The target is Rv0080, an uncharacterized protein from Mycobacterium tuberculosis.

Target sequence: MSPGSRRASPQSAREVVELDRDEAMRLLASVDHGRVVFTRAALPAIRPVNHLVVDGRVIGRTRLTAKVSVAVRSSADAGVVVAYEADDLDPRRRTGWSVVVTGLATEVSDPEQVARYQRLLHPWVNMAMDTVVAIEPEIVTGIRIVADSRTP

The starting design is a helical minibinder of 94 residues: NSLSAFEAMALILAIAAGADIDMHEDFSKASIKQLYILKRFFKILKANSEQALKDNPESGEYTPKELDSIRGWIVRYKEAIKVIDEVIAEKKAQ

The two are predicted to dock like this:
Amino acid sequence: MSPGSRRASPQSAREVVELDRDEAMRLLASVDHGRVVFTRAALPAIRPVNHLVVDGRVIGRTRLTAKVSVAVRSSADAGVVVAYEADDLDPRRRTGWSVVVTGLATEVSDPEQVARYQRLLHPWVNMAMDTVVAIEPEIVTGIRIVADSRTP
Amino acid sequence: NSLSAFEAMALILAIAAGADIDMHEDFSKASIKQLYILKRFFKILKANSEQALKDNPESGEYTPKELDSIRGWIVRYKEAIKVIDEVIAEKKAQ
Repeated sequence: MSPGSRRASPQSAREVVELDRDEAMRLLASVDHGRVVFTRAALPAIRPVNHLVVDGRVIGRTRLTAKVSVAVRSSADAGVVVAYEADDLDPRRRTGWSVVVTGLATEVSDPEQVARYQRLLHPWVNMAMDTVVAIEPEIVTGIRIVADSRTP
Repeated sequence: NSLSAFEAMALILAIAAGADIDMHEDFSKASIKQLYILKRFFKILKANSEQALKDNPESGEYTPKELDSIRGWIVRYKEAIKVIDEVIAEKKAQ
């Protein structure tokens, strides 16, 4: 009848801790891919993207995300509102972190910047016609999922 | 009070889709800074939608049904901008 044997309650096993912007952006920079969420014709779309964080912006190569490139080009001067999510979750411990940014995505058109970002982004698949997209993180939210402090 | 990045994106998608939501209640959860960000987003979304309509006779990119949807989005983006302005004014008056 020890109270200590009740510590593994599923409802109280995990706690969500909010991250400040600087930590959230640092974590986002620590992984090399995520998913972009956008709308085209009011339909939601989610695509995987390889990314870097450079000068406070999320830079992605759009080879796997041709629909994101098309949507951005269709609105090239004004940009496209997107969300971007990346995470590093441990499924065994059910801990980790998740970062979401919402902001404007624009196509990078400066040839020197395009060449720089293409060198820094490591493609996972065969070469294709790519565009480079920059996301300005206007609203940044990060969470860390940790074991409940009452869990031994 | 503020919105998470996920909540902001979800709200934008819901408004675009014409979901039955209370815009005033949802925008009231945002900070004044976030309301200005969202207003700019809706202005951009509206302008992009208007440009798509203007360009479509030559581009042929959208079907008539899709064009009707785009017209509906423009109406909803205009309403969102108006409600955002109302909420900003209310927050500043408090």

The site consists mostly of target strands, which present nonpolar side chains such as F38, V81, V100, L104 and I139 alongside the acidic E138. Target loops add A41, A42, A78 and G79. The binder meets this surface mainly through helices 1 and 3.

All structures and outcomes here are computed, not measured. Each round mutates the binder and compares the result with the running best, initially the starting design.

## Round 1: S4→T, I44→V

Binder loop residue S4 rests against target T141, and I44 in helix 3 against target A78 and L104. What happens with S4→T and I44→V?

The pair is predicted to strengthen binding and is carried forward. Both residues keep their partners, so the contacts do not explain the gain.

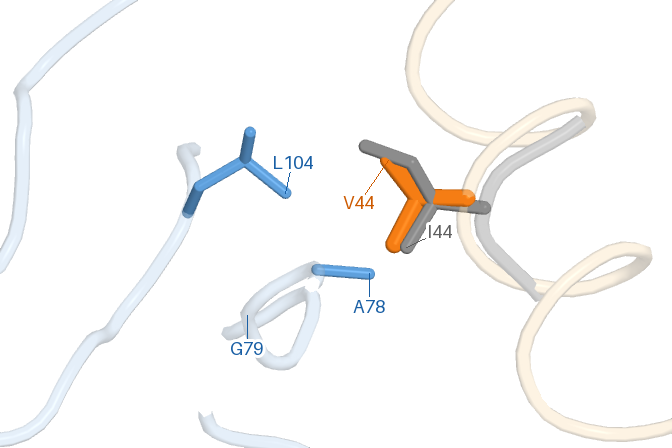
I44→V near target A78, G79 and L104, with the old side chain gray, the new one orange and target residues blue. Each close-up shows one of several predicted models, with close polar atoms joined by dashes; a bond that most other predictions lack is treated as absent in the text.

## Round 2: F6→A, A17→S, F41→Y

In helix 1, F6 grazes target V100 and T102, and A17 grazes target A42. In helix 3, F41 lies against target V81, T102, G103, L104 and E138. How do F6→A, A17→S and F41→Y fare?

The variant scores above the running best and replaces it. Y41 keeps most of the ring's packing and adds hydrogen bonds to target E138 and the T102 backbone, while A6 and S17 make only light contact. The new hydroxyl may help, but no mutation is isolated.

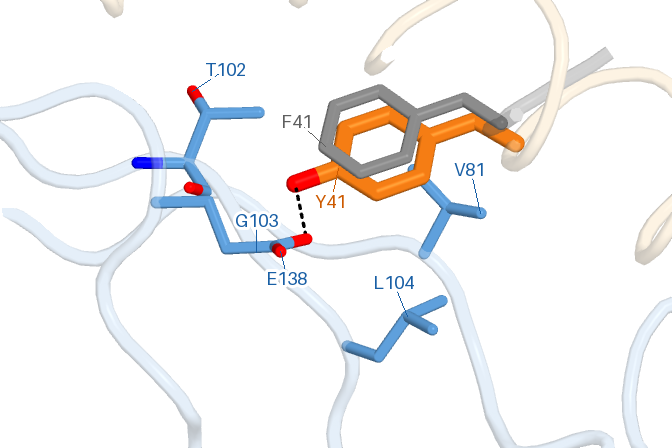
F41→Y among target V81, T102, G103, L104 and E138.

## Round 3: A6→F, M9→F

In helix 1, A6 brushes target V100, while M9 sits against target V37, F38 and A83. What do A6→F and M9→F bring?

They are expected to reduce affinity and are dropped. F9 adds target V81 and V82, but F6 stays marginal, and binder L13 and A16 lose their packing on target T39 and A42. The rings may shift the helix.

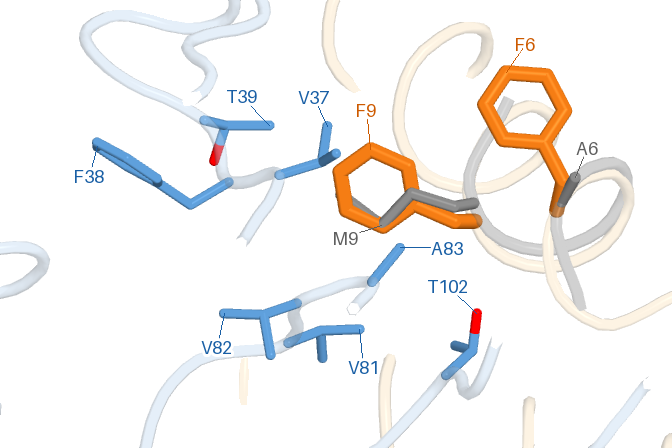
M9→F and A6→F near target V37, F38, V81, A83 and T102.

## Round 4: M9→E, S17→V, N48→S

M9 contacts target V37, F38 and A83, S17 skims target A42, and N48 in helix 3 hydrogen-bonds to the target's G79 backbone. What follows from M9→E, S17→V and N48→S?

This is expected to be a far weaker binder and is set aside. No reliable bound arrangement emerges. Burying a charge in the nonpolar patch at binder position 9 is a plausible cause, though the other mutations may contribute.

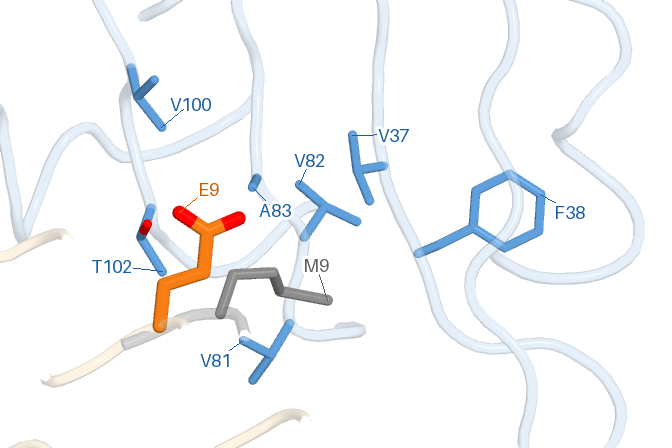
M9→E beside target V37, F38, V82 and A83.

## Round 5: Q34→Y, D55→E, E61→W

In helix 3, Q34 just reaches target I139 and D55 has no lasting partner. Loop residue E61 grazes target K67. Where do Q34→Y, D55→E and E61→W leave the design?

It scores far below the running best. Y34 now presses on target I139 and W61 on target K67 and V68, while binder I37 loses target E138. These contacts do not readily explain so large a fall.

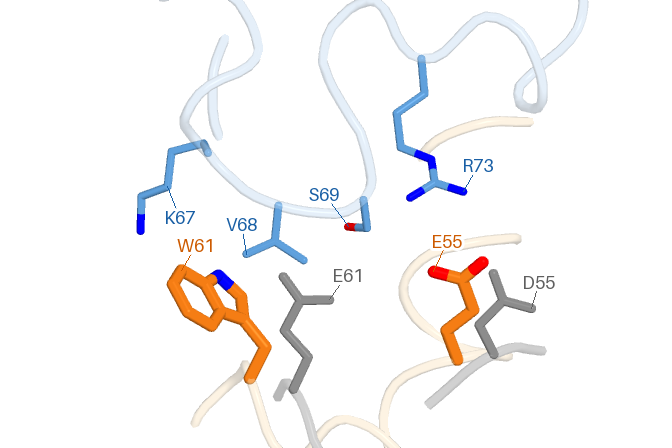
E61→W and D55→E near target K67, V68, S69 and R73.

## Round 6: I12→M

I12 in helix 1 lightly touches target V81. Does I12→M matter?

It is predicted to weaken binding greatly, so isoleucine stays. M12 settles against target V81, binder V44 loses target A78, and new polar contacts appear elsewhere. The longer, unbranched chain may alter how the binder sits.

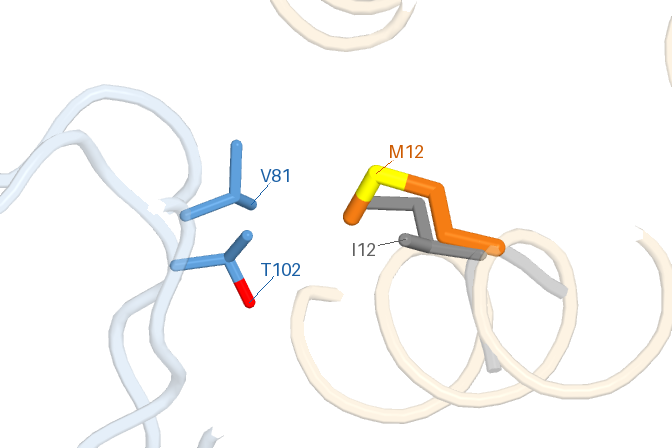
I12→M beside target V81 and T102.

## Round 7: A16→T

A16 in helix 1 rests on target A42. What does A16→T do?

Expected affinity is about unchanged, and alanine is retained. T16 meets the same partner, suggesting room for a slightly larger residue but little reward.

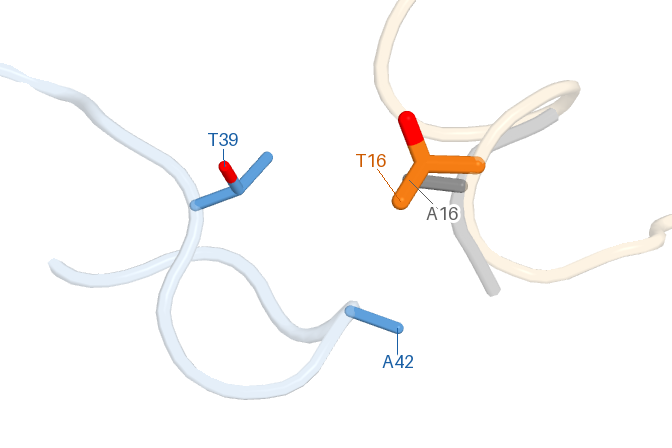
A16→T near target T39 and A42.

## Round 8: Y41→L

Y41 covers target V81, G103, L104 and E138, with hydrogen bonds to target E138 and the T102 backbone. How does Y41→L compare?

It scores about level with the running best, which keeps tyrosine. L41 holds only target V81, but binder Q34 gains target I139, and binder Q51 and D55 reach target R73. These gains may offset the losses.

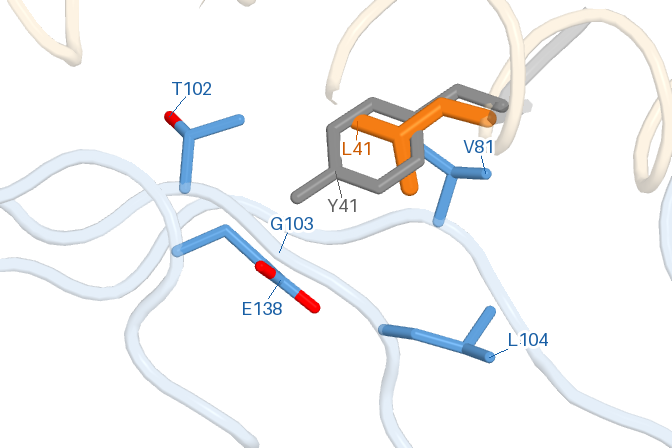
Y41→L among target V81, T102, G103, L104 and E138.

## Round 9: R40→K

Binder R40 in helix 3 forms a salt bridge with target E138. What comes of R40→K?

The mutation is expected to enhance affinity slightly and is kept. K40 preserves the bridge and also leans on target L104, which may account for the small gain.

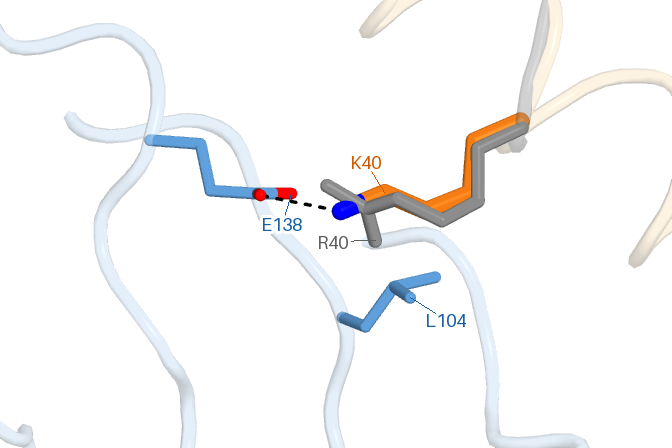
R40→K beside target L104 and E138.

## Round 10: S69→N

Binder S69 in helix 4 has no persistent contact with the target. Does S69→N make a difference?

Predicted binding stays about the same, and serine remains. N69 finds no stable partner either, probably because it lies outside the interface.

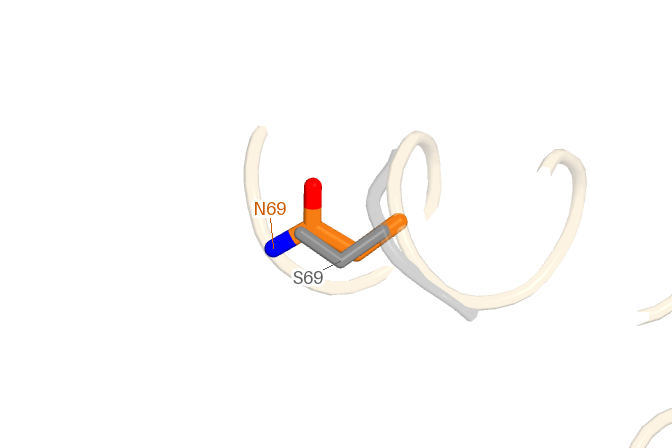
S69→N, with no target residue close enough to draw.

## Round 11: M9→F, Y41→L, W73→Q

M9 touches target V37, F38, V82 and A83, Y41 links target T102 and E138, and W73 in helix 4 covers target A41 and A42. How do M9→F, Y41→L and W73→Q combine?

They score about even with the running best and are not adopted. F9 adds target V81 and T102, L41 keeps only target V81, and Q73 disengages. Opposing effects may cancel.

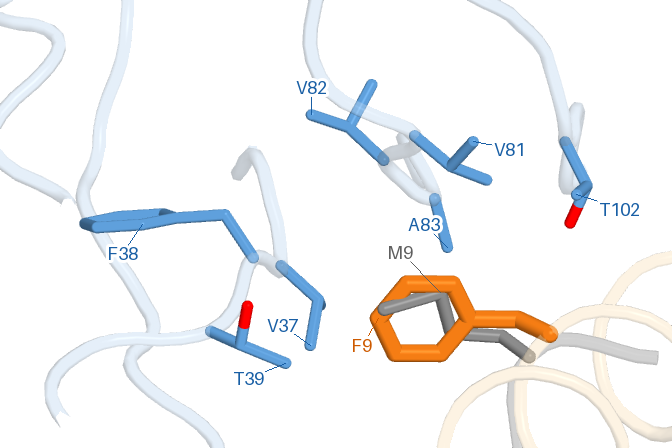
M9→F near target V37, F38, V81, V82, A83 and T102.

## Round 12: S17→P, H24→K, Y41→F

S17 brushes target A42, H24 in helix 2 has no regular target partner, and Y41 hydrogen-bonds to target T102 and E138. What about S17→P, H24→K and Y41→F?

Affinity is expected to be sharply reduced, and the set is discarded. F41 keeps the packing without the hydrogen bonds, while binder M9, L13 and A16 each lose a contact. Proline lacks a backbone NH and may distort helix 1, although it is not tested alone.

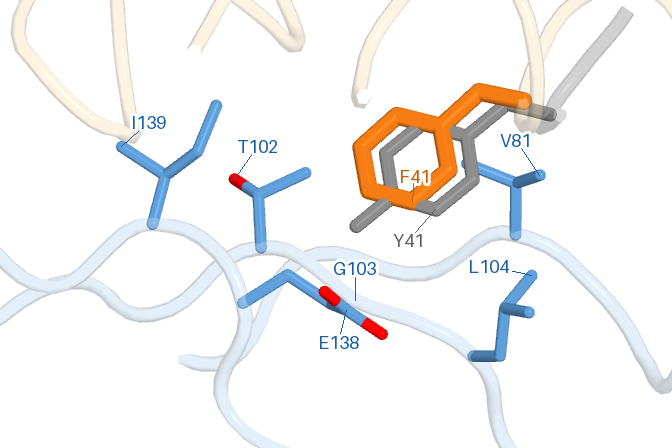
Y41→F among target V81, T102, G103, L104, E138 and I139.

## Round 13: A6→F, K40→R, Y41→F

A6 skims target V100, K40 engages target L104 and E138, and Y41 bonds to target T102 and E138. What if A6→F, K40→R and Y41→F restore the starting residues?

The result is expected to be a weaker binder, so the running best stands. Binder R40 keeps the salt bridge but loses target L104, and F41 loses the hydrogen bonds. Round 9 suggests that arginine bears a small part of the cost.

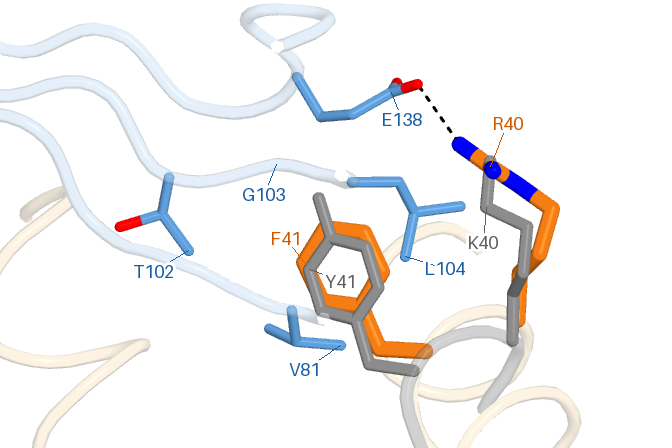
Y41→F and K40→R near target V81, T102, L104 and E138.

## Round 14: W73→A

W73 lies across target A41 and A42. How does the design respond to W73→A?

The mutation is predicted to strengthen binding and joins the running best. A73 only grazes target A42, but binder S17 gains a backbone-to-backbone hydrogen bond with that residue. Y41 trades its bond to the target's T102 backbone for bonds to the T102 side chain and G103 backbone. Although binder A5 and L13 each lose a contact, removing the bulky ring may let the target loop settle against helix 1.

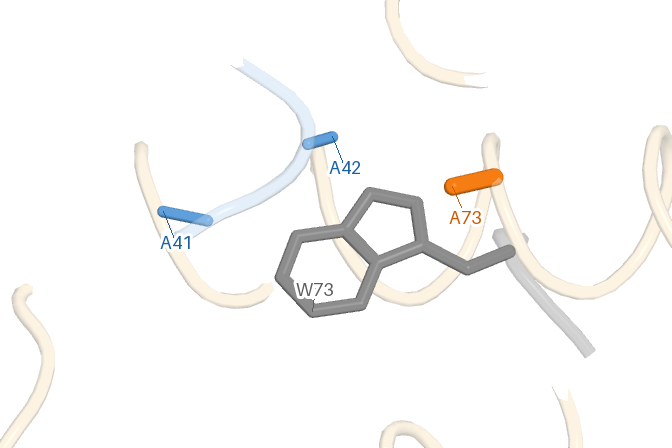
W73→A beside target A41 and A42.

## Round 15: A6→F, Q34→E, Y41→L

A6 now sits against target V100, Q34 against target I139, and Y41 bonds to target T102, G103 and E138. What is the effect of A6→F, Q34→E and Y41→L?

The variant scores below the running best and is not kept. F6 makes only faint contact, E34 loses its partner, and L41 retains just target V81 and L104. The backbone bond from binder S17 also disappears. Leucine alone is neutral in round 8, so the cost may come from the other mutations or from the changed surroundings.

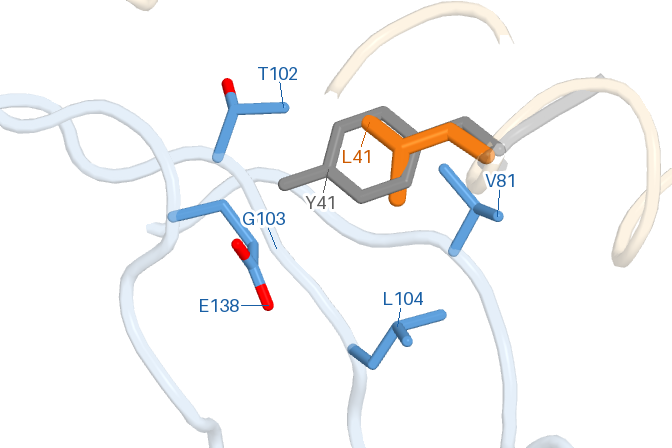
Y41→L near target V81, T102, G103, L104 and E138.

## What the predictions favor

The overall best is the round 14 design, carrying S4→T, F6→A, A17→S, R40→K, F41→Y, I44→V and W73→A. It scores far above the start, and its interface is predicted with confidence.

Its sequence: NSLTAAEAMALILAIASGADIDMHEDFSKASIKQLYILKKYFKVLKANSEQALKDNPESGEYTPKELDSIRGAIVRYKEAIKVIDEVIAEKKAQ

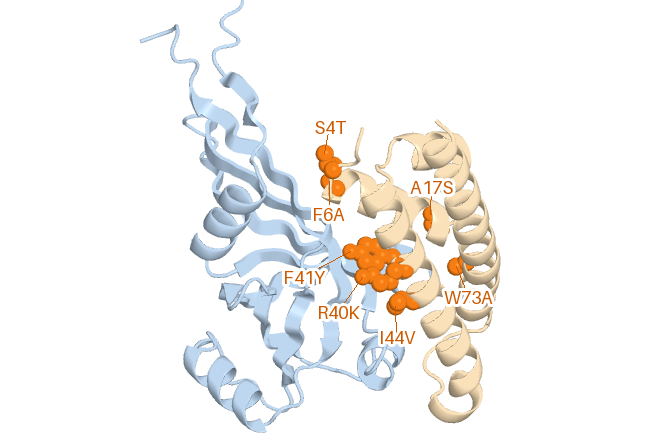
The whole complex, with the target pale blue, the binder pale orange and side chains that differ from the start as orange spheres.

On binder helix 1, the predictions favor nonpolar side chains of modest size: A5 and A6 against target V100, and M9 against target V37, F38 and A83. Isoleucine is strongly preferred to methionine at position 12.

On helix 3, they favor nonpolar I37, V44 and L45 over target I139, L104 and V81, with N48 bonding to the target's G79 backbone. Lysine at binder position 40 pairs with target E138 and has a slight edge over arginine. Tyrosine at 41 supplies both packing and hydrogen bonds, although leucine matches it when tried alone. On helix 4, alanine at 73 suits the target loop better than tryptophan.

The predictions also advise against phenylalanine at binder position 6, a negative charge at 9 and proline at 17. These cautions are less certain, because each is tested only alongside other mutations.